# Side-chain changes at a nanobody interface with a Geoalkalibacter HPt domain

## The starting design and its pose

The starting design was a 126-residue nanobody (VHH), modelled against a largely helical surface of an HPt domain-containing protein from Geoalkalibacter.

Target sequence: MSSNTLPPPVDLTDLIEDLGSQKSVISSLIEQFNIDCPRYVRTLNEAICQKDGAKIEKTAHSMKSLLGIFQALQAYALAEEVEQRGRENKFEGIDALAVELNQEVERVQTYLARF

Starting nanobody sequence: QVQLQESGGGLVQAGGSLRLSCAASGSTGSIISAGWYRQAPGKEREFVAGIILGRVTDYADSVKGRFTISRDNAKNTVYLQMNSLKPEDTAVYYCAVSTTFHGADLLFTEEGYDYWGQGTQVTVSS

Computed backbone of the complex, before any changes:
């Protein structure tokens, strides 16, 4: 069997199984993701700059929920870690973590643009 | 368009378990998000648990570790497994669903659901 050592940034299997006859719904989910992500990135960067743990937690939670819709597991795990650090008010190294998250979100967006 | 029917409520002793079901019928659209809410006598309705397509779930702090929300796509049905029940869990439980996505800010809020069930009574005796 073929290797799976380089998984794609999303897994659309469940989404397509659930909504396979409703391609316009899938397209609107992707469109809403593309609208929301720049806003969440800005909000997250502002919250990190202000060391506002509650806002970091809330913003990362919203990002995590969106990423879960597409089963974007790598980006999801990064958002979850950012969320936890916000909850615990642990800001050391959070800038680097947020950069990783944003890069993985861009990978998700690029992948979804081909739909 | 979509009609929701809750079932599985009833009377149970403290420490016991119940499984609520919420069957959706009507429109051909798939459930995007689903949730359970509850209202005890004299109190405001409160969020219990929610689930979105895939594996995204959320729970009220008061039920974390005791309640599990799940769904069966083939049956268009949402479940709430309630374990280690306490008298304070006594309430009417309502199922809520949406077949459209209203944005991440409304996830797991009442405003994010389009259809609501009639409710099923859960009574936990001490």
């Amino acid at each position: 069997m073929s290797s799976n050592t380089l998984p794609p940034p999303v897994d659309l299997t469940d989404l397509i199984e659930d909504l396979g006859s409703q391609k316009s719904v899938i397209s609107s989910l992707i469109e809403q993701f593309n609208i929301d992500c720049p806003r969440y990135v800005r909000t997250l960067n502002e919250a990190i700059c202000q060391k506002d743990g509650a806002k970091i937690e809330k913003t990362a939670h919203s990002m995590k929920s969106l990423l879960g819709i597409f089963q974007a597991l790598q980006a999801y795990a990064l958002a979850e870690e950012v969320e936890q650090r916000g909850r615990e008010n642990k800001f050391e190294g959070i800038d680097a973590l947020a950069v990783e998250l944003n890069q993985e979100v861009e990978r998700v967006q690029t992948y979804l643009a081909r739909f | 368009q979509v009609q929701l029917q809750e079932s599985g409520g009833g009377l149970v002793q403290a420490g016991g378990s119940l499984r609520l079901s919420c069957a959706a019928s009507g429109s051909t659209g798939s459930i995007i998000s689903a949730g359970w809410y509850r209202q005890a006598p004299g109190k405001e309705r409160e969020f219990v648990a929610g689930i979105i397509l895939g594996r995204v779930t959320d729970y009220a702090d008061s039920v974390k570790g005791r309640f599990t929300i799940s769904r069966d796509n083939a049956k268009n049905t949402v479940y709430l497994q309630m374990n280690s029940l306490k008298p304070e869990d006594t309430a009417v439980y309502y199922c809520a669903v949406s077949t459209t996505f209203h944005g991440a800010d409304l996830l797991f809020t009442e405003e994010g659901y389009d259809y609501w069930g009639q409710g099923t009574q859960v009574t936990v005796s001490s």

All structures were predicted, and every effect reported here reflects a computed score for the interface, not a measurement. Residues are numbered sequentially along each chain rather than by an antibody scheme.

All three binding loops reached the target. In CDR1, S30 formed hydrogen bonds with target Q22 and the backbone of target D18, while framework residue N73 also bonded to D18. In CDR2, I52 lay against target I69, L53 against D18 and L19, and V56 against G68. In CDR3, F101 sat among target L29, Q32, L66 and I69, and A104 rested on Y40 and L66. Binder D105 made a salt bridge with target R39 and a hydrogen bond with Y40.

Each step was made on, and compared with, the best design up to that point, called the template.

## Loop positions around the rim

Step 1 introduced S30Y, replacing the CDR1 serine that bonded to target D18 and Q22. The change was predicted to be neutral and was not kept. The tyrosine lay against D18 and L19 and hydrogen-bonded to D18, but the Q22 bond was gone, as was the contact of binder L53 with D18. Gains and losses may have roughly cancelled.

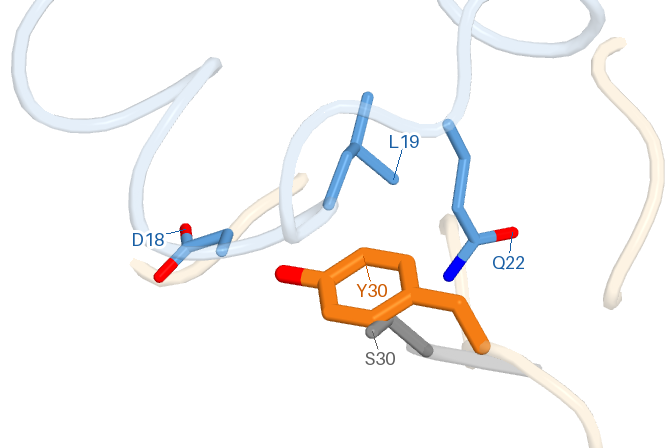
Binder change S30Y, with the old side chain in gray, the new one in orange, and target D18, L19 and Q22 in blue. Throughout, dashed lines are the polar contacts of just the one model drawn; the text goes by what most predictions agree on, which may be fewer bonds.

In step 2, H102G removed a CDR3 side chain that had no stable contact with the target. The variant ranked about level with the template, which stayed in place. Glycine made no stable contact either. Elsewhere, binder R55 gained a salt bridge with target D18 and the A104 backbone bonded to target D36, while L53 and N73 lost their D18 contacts. The histidine itself appeared to contribute little.

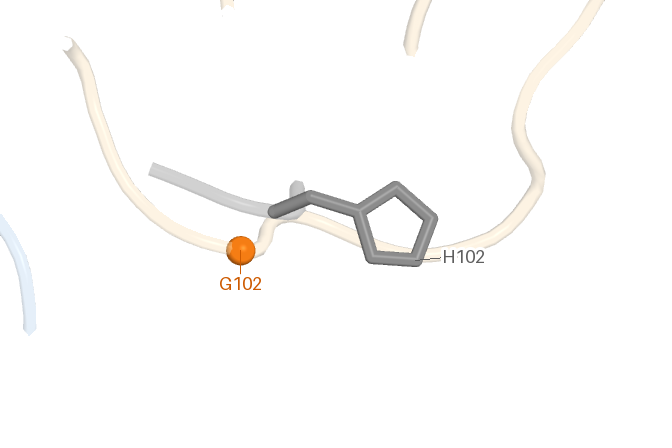
Binder change H102G, with no target residue near enough to be drawn.

Step 3 made the change G54R in CDR2, where the glycine only grazed target Q71. The score was essentially unchanged, and the starting design remained the template. The arginine formed salt bridges with target D14, E17 and D18. A positive side chain is a natural match for this acidic patch, so the contacts did not explain the lack of benefit.

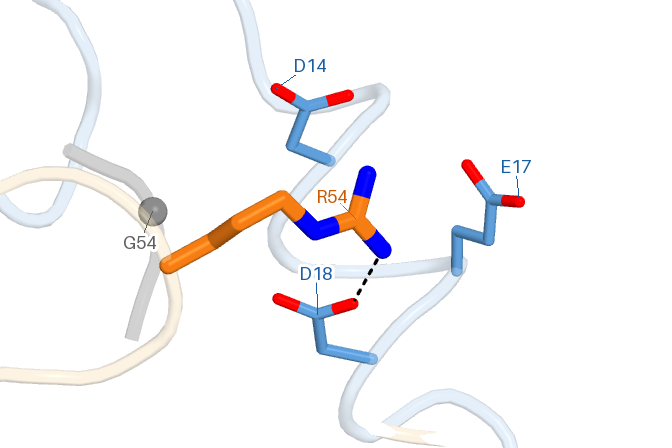
Binder change G54R beside target D14, E17 and D18, with the old binder superimposed on the new pose.

## CDR2 and CDR3 across the helical face

Step 4 combined I52W and F101K. Binder I52 had touched target I69, and F101 had contacted L29, Q32, L66 and I69. The pair ranked far worse, and the nanobody could no longer be placed reliably on the target. A charged lysine would be costly in the mostly nonpolar site of F101, and tryptophan might crowd I69, but the two effects could not be separated.

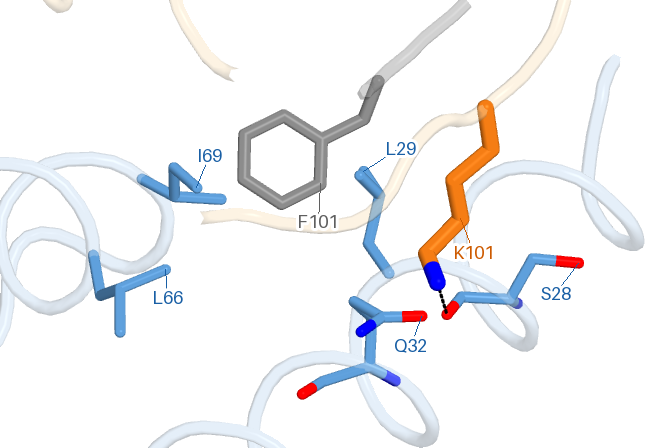
Binder change F101K with target S28, L29, Q32, L66 and I69.

In step 5, D58W replaced a CDR2 aspartate in marginal contact with target H61. This was predicted to impair binding, although the tryptophan settled against H61 and S65. A large aromatic ring may have suited these polar neighbors less well than a small carboxylate.

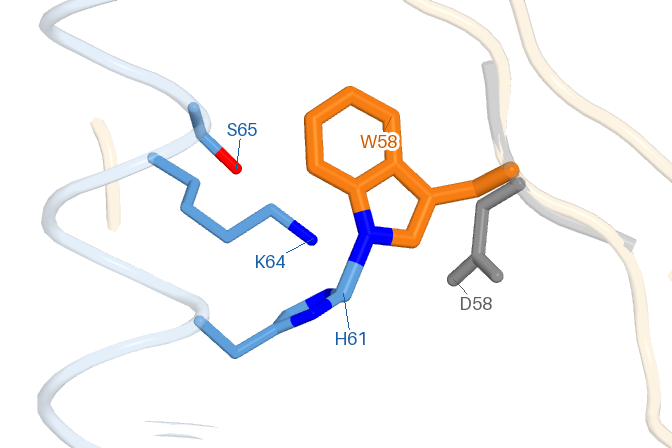
Binder change D58W with target H61, K64 and S65.

Step 6 paired R55P with D105N. Binder R55 had only brushed target Q71, whereas D105 had held R39 and Y40. The variant was far inferior by the score and yielded no dependable pose. Asparagine lacks the charge needed for the R39 salt bridge, and proline could have distorted CDR2. Either or both may have been responsible.

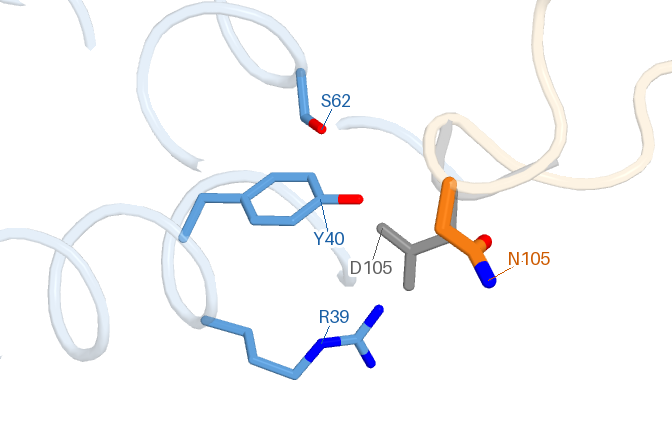
Binder change D105N with target R39, Y40 and S62.

Step 7 introduced L53R and A104L, at a leucine that lay on target D18 and L19 and an alanine that lay on Y40 and L66. Together they were predicted to be strongly deleterious. The modelled complex was too uncertain for contacts to be assigned. A charge beside target L19 and extra bulk against Y40 were both plausible causes.

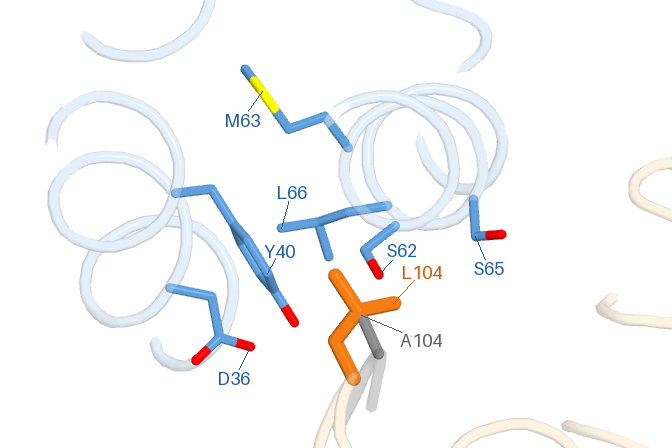
Binder change A104L among target D36, Y40, S62, M63, S65 and L66.

In step 8, L53F and F101L exchanged the residue types at two binder positions, the first facing target D18 and L19 and the second L29, Q32, L66 and I69. The design ranked worse. F53 reached target L15, L19, L29 and I69, while L101 retained only L29 and Q32. Reduced coverage at position 101 may have outweighed the added contacts at 53, though neither change was tested alone.

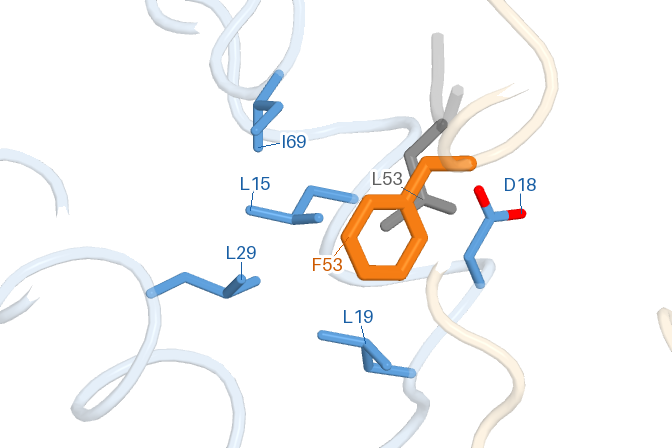
Binder change L53F with target L15, D18, L19, L29 and I69.

Step 9, A104G, removed the methyl group that rested on target Y40 and L66. The change was predicted to improve binding, and this design became the template. The G104 backbone hydrogen-bonded to target D36. Binder R55 gained a salt bridge with target D18 and V56 reached I69, while L53 lost touch with D18. Similar D36 and D18 bonds had appeared without benefit in step 2, so they were probably not the whole explanation. The small size and flexibility of glycine may have let CDR3 sit more comfortably against the helices.

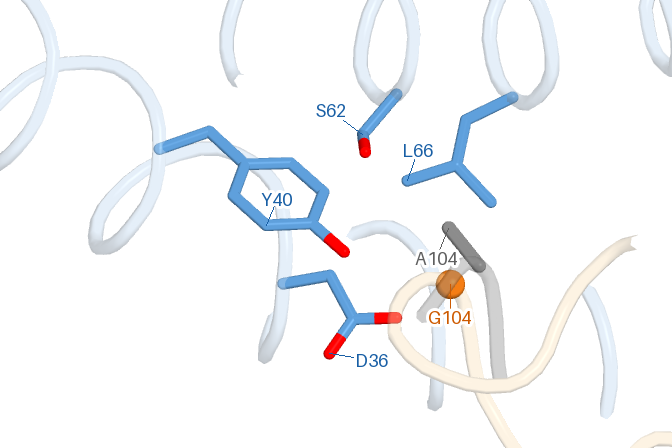
Binder change A104G with target D36, Y40, S62 and L66.

## CDR2 at the acidic patch

Step 10 applied G54R to the template carrying G104, in which G54 had no stable target contact. The variant was superior by the score, and R54 was carried forward. The arginine lay along target D14 and formed salt bridges with D14, E17 and D18, while neighboring binder R55 gave up contacts with D14 and D18. The same R54 bridges had brought no gain in step 3, which suggested that their value depended on how the nanobody was seated with glycine at 104.

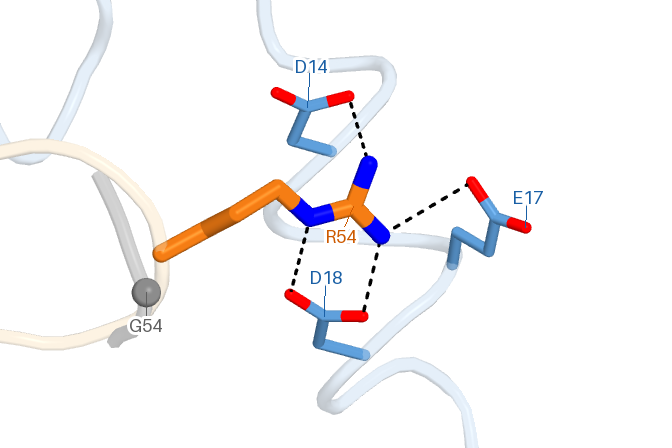
Binder change G54R with target D14, E17 and D18.

In step 11, L53M replaced the leucine that now leaned on target L19. The design ranked far worse. Methionine contacted D18 and I69 instead, and binder V56 lost its hold on target S65 and I69, although N73 gained a bond to D18 and L107 a contact with S65. The longer, unbranched chain may have fitted this nonpolar patch poorly and disturbed the rest of CDR2.

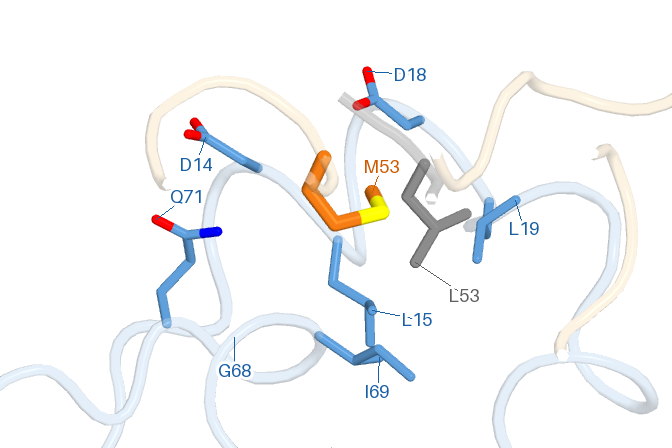
Binder change L53M among target D14, L15, D18, L19, G68, I69 and Q71.

## CDR3 around target Q32 and L66

Step 12 introduced G103I at a glycine that made only slight contact with target Q32 and D36. It was predicted to impair binding severely. The isoleucine pressed against Q32 and L66, but the nanobody shifted, separating binder F101 from target Q32 and binder V56 from S65 and I69. There was probably too little room for this side chain in the template's pose.

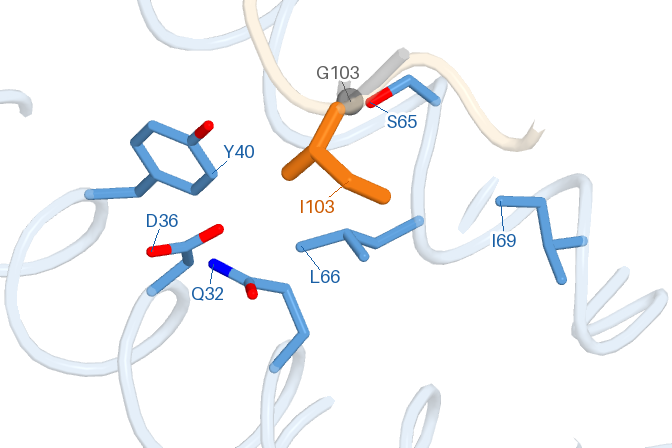
Binder change G103I near target Q32, D36, Y40, S65, L66 and I69, with the old binder superimposed on the new pose.

Step 13 tested L107Q, where the leucine lightly touched target S65 and L66. The result was inferior by the score. Glutamine made the same faint contacts, and binder N73 gained a hydrogen bond to target D18, so the contacts did not account for the decline.

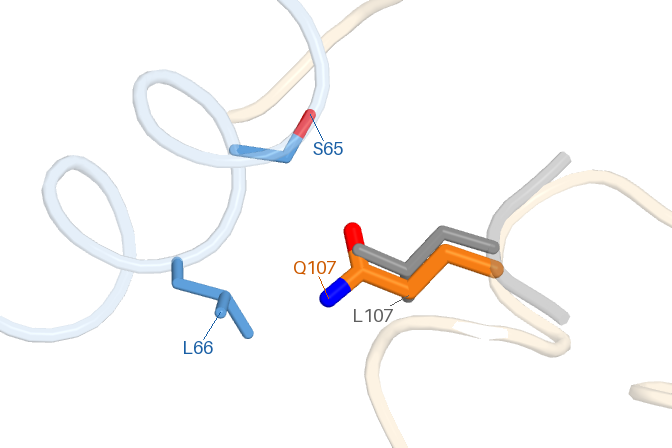
Binder change L107Q with target S65 and L66.

In step 14, G103D placed a carboxylate at the glycine that skirted target Q32 and D36. This variant ranked far below the template. The aspartate found no stable partner, and the pose moved. Binder S30 traded target Q22 for the D18 backbone, L53 moved from L19 to L15, I52 gained G68 and V56 lost S65. As with isoleucine, added bulk was a likely cause, here perhaps compounded by repulsion from target D36.

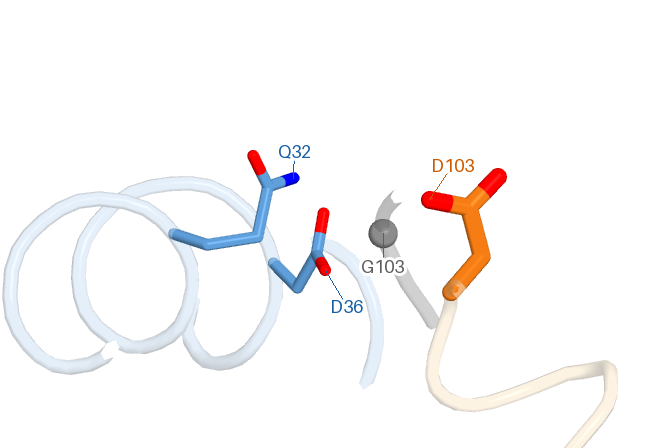
Binder change G103D with target Q32 and D36.

Step 15, F101Y, added a hydroxyl to the ring lodged among target L29, Q32, L66 and I69. The change was predicted to be highly deleterious. Tyrosine kept those neighbors and hydrogen-bonded to D36, yet the nanobody was repositioned. Binder L53 exchanged target L19 for L15 and V56 lost I69, while I32 reached I69 and I52 reached G68. Accommodating the hydroxyl apparently cost more across the interface than the new bond returned.

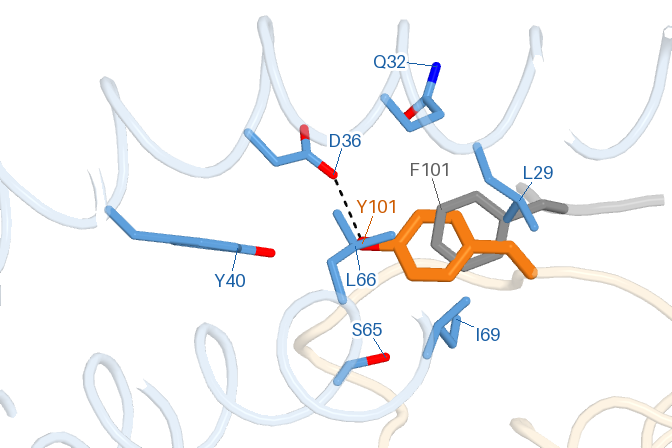
Binder change F101Y among target L29, Q32, D36, Y40, S65, L66 and I69.

## CDR1 and CDR2 around target L19

Step 16 combined S30Y and L53V. In the template, binder S30 bonded to target Q22 and L53 touched L19. The pair ranked better, and both changes entered the template. Y30 covered target D18 and L19, while V53 nestled against L15 and I69. The two may have been complementary, with tyrosine taking over L19 as the shorter valine engaged the adjacent nonpolar surface. Neither could be credited individually, since S30Y had been neutral on an earlier template and L53V was never tested alone.

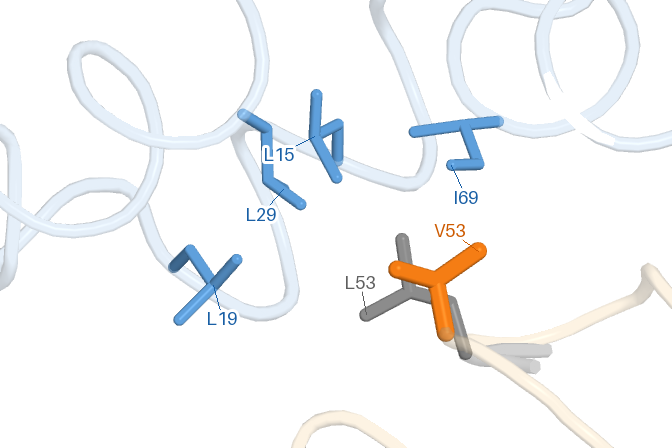
Binder change L53V with target L15, L19, L29 and I69.

## CDR3 near target D36 and R39

Step 17 introduced G103R at the glycine lying just within reach of target Q32 and D36. It was predicted to weaken binding and was not kept. The arginine came close to the positive charge of target R39, and binder D105 lost its bonds to both R39 and Y40. Bulk and charge repulsion probably combined to disrupt this polar anchor.

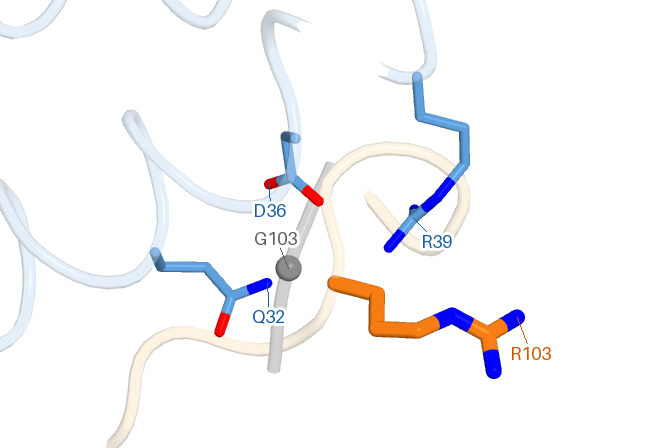
Binder change G103R with target Q32, D36 and R39.

## The resulting interface

The best design was that of step 16, which carried S30Y, L53V, G54R and A104G. It ranked far better than the starting design, and its interface was predicted with confidence.

Final nanobody sequence: QVQLQESGGGLVQAGGSLRLSCAASGSTGYIISAGWYRQAPGKEREFVAGIIVRRVTDYADSVKGRFTISRDNAKNTVYLQMNSLKPEDTAVYYCAVSTTFHGGDLLFTEEGYDYWGQGTQVTVSS

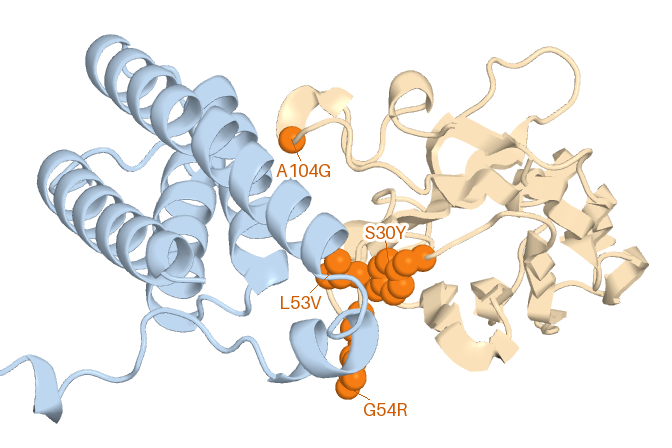
The whole final complex, with the target in pale blue, the binder in pale orange and the side chains that differ from the start as orange spheres.

The predictions favored a binder that covered the target's nonpolar center and met the charged patches beside it with opposite charges. In the center, phenylalanine at binder position 101 contacted target L29, Q32, L66 and I69. Branched nonpolar residues at 52, 53 and 56 gathered around target I69, while binder Y30 covered D18 and L19 and I32 touched V25.

At the acidic patch of target D14, E17 and D18, arginine at 54 was favored once glycine occupied 104. Binder R55 added bonds to target D14 and Q71, and D58 bonded to H61. On the CDR3 side, aspartate at 105 paired with target R39 and Y40. Glycine was preferred at both 103 and 104, with the G104 backbone bonding to target D36 and Y40.

The predictions disfavored every side chain tried at 103, whether nonpolar, acidic or basic, as well as tyrosine at 101, methionine at 53, tryptophan at 58 and glutamine at 107. Placing a charge at 53 or 101, shrinking F101, enlarging residue 104 or neutralizing D105 also ranked poorly, though each was seen only alongside another change. New local contacts did not by themselves improve predicted binding, particularly when they displaced the rest of the nanobody.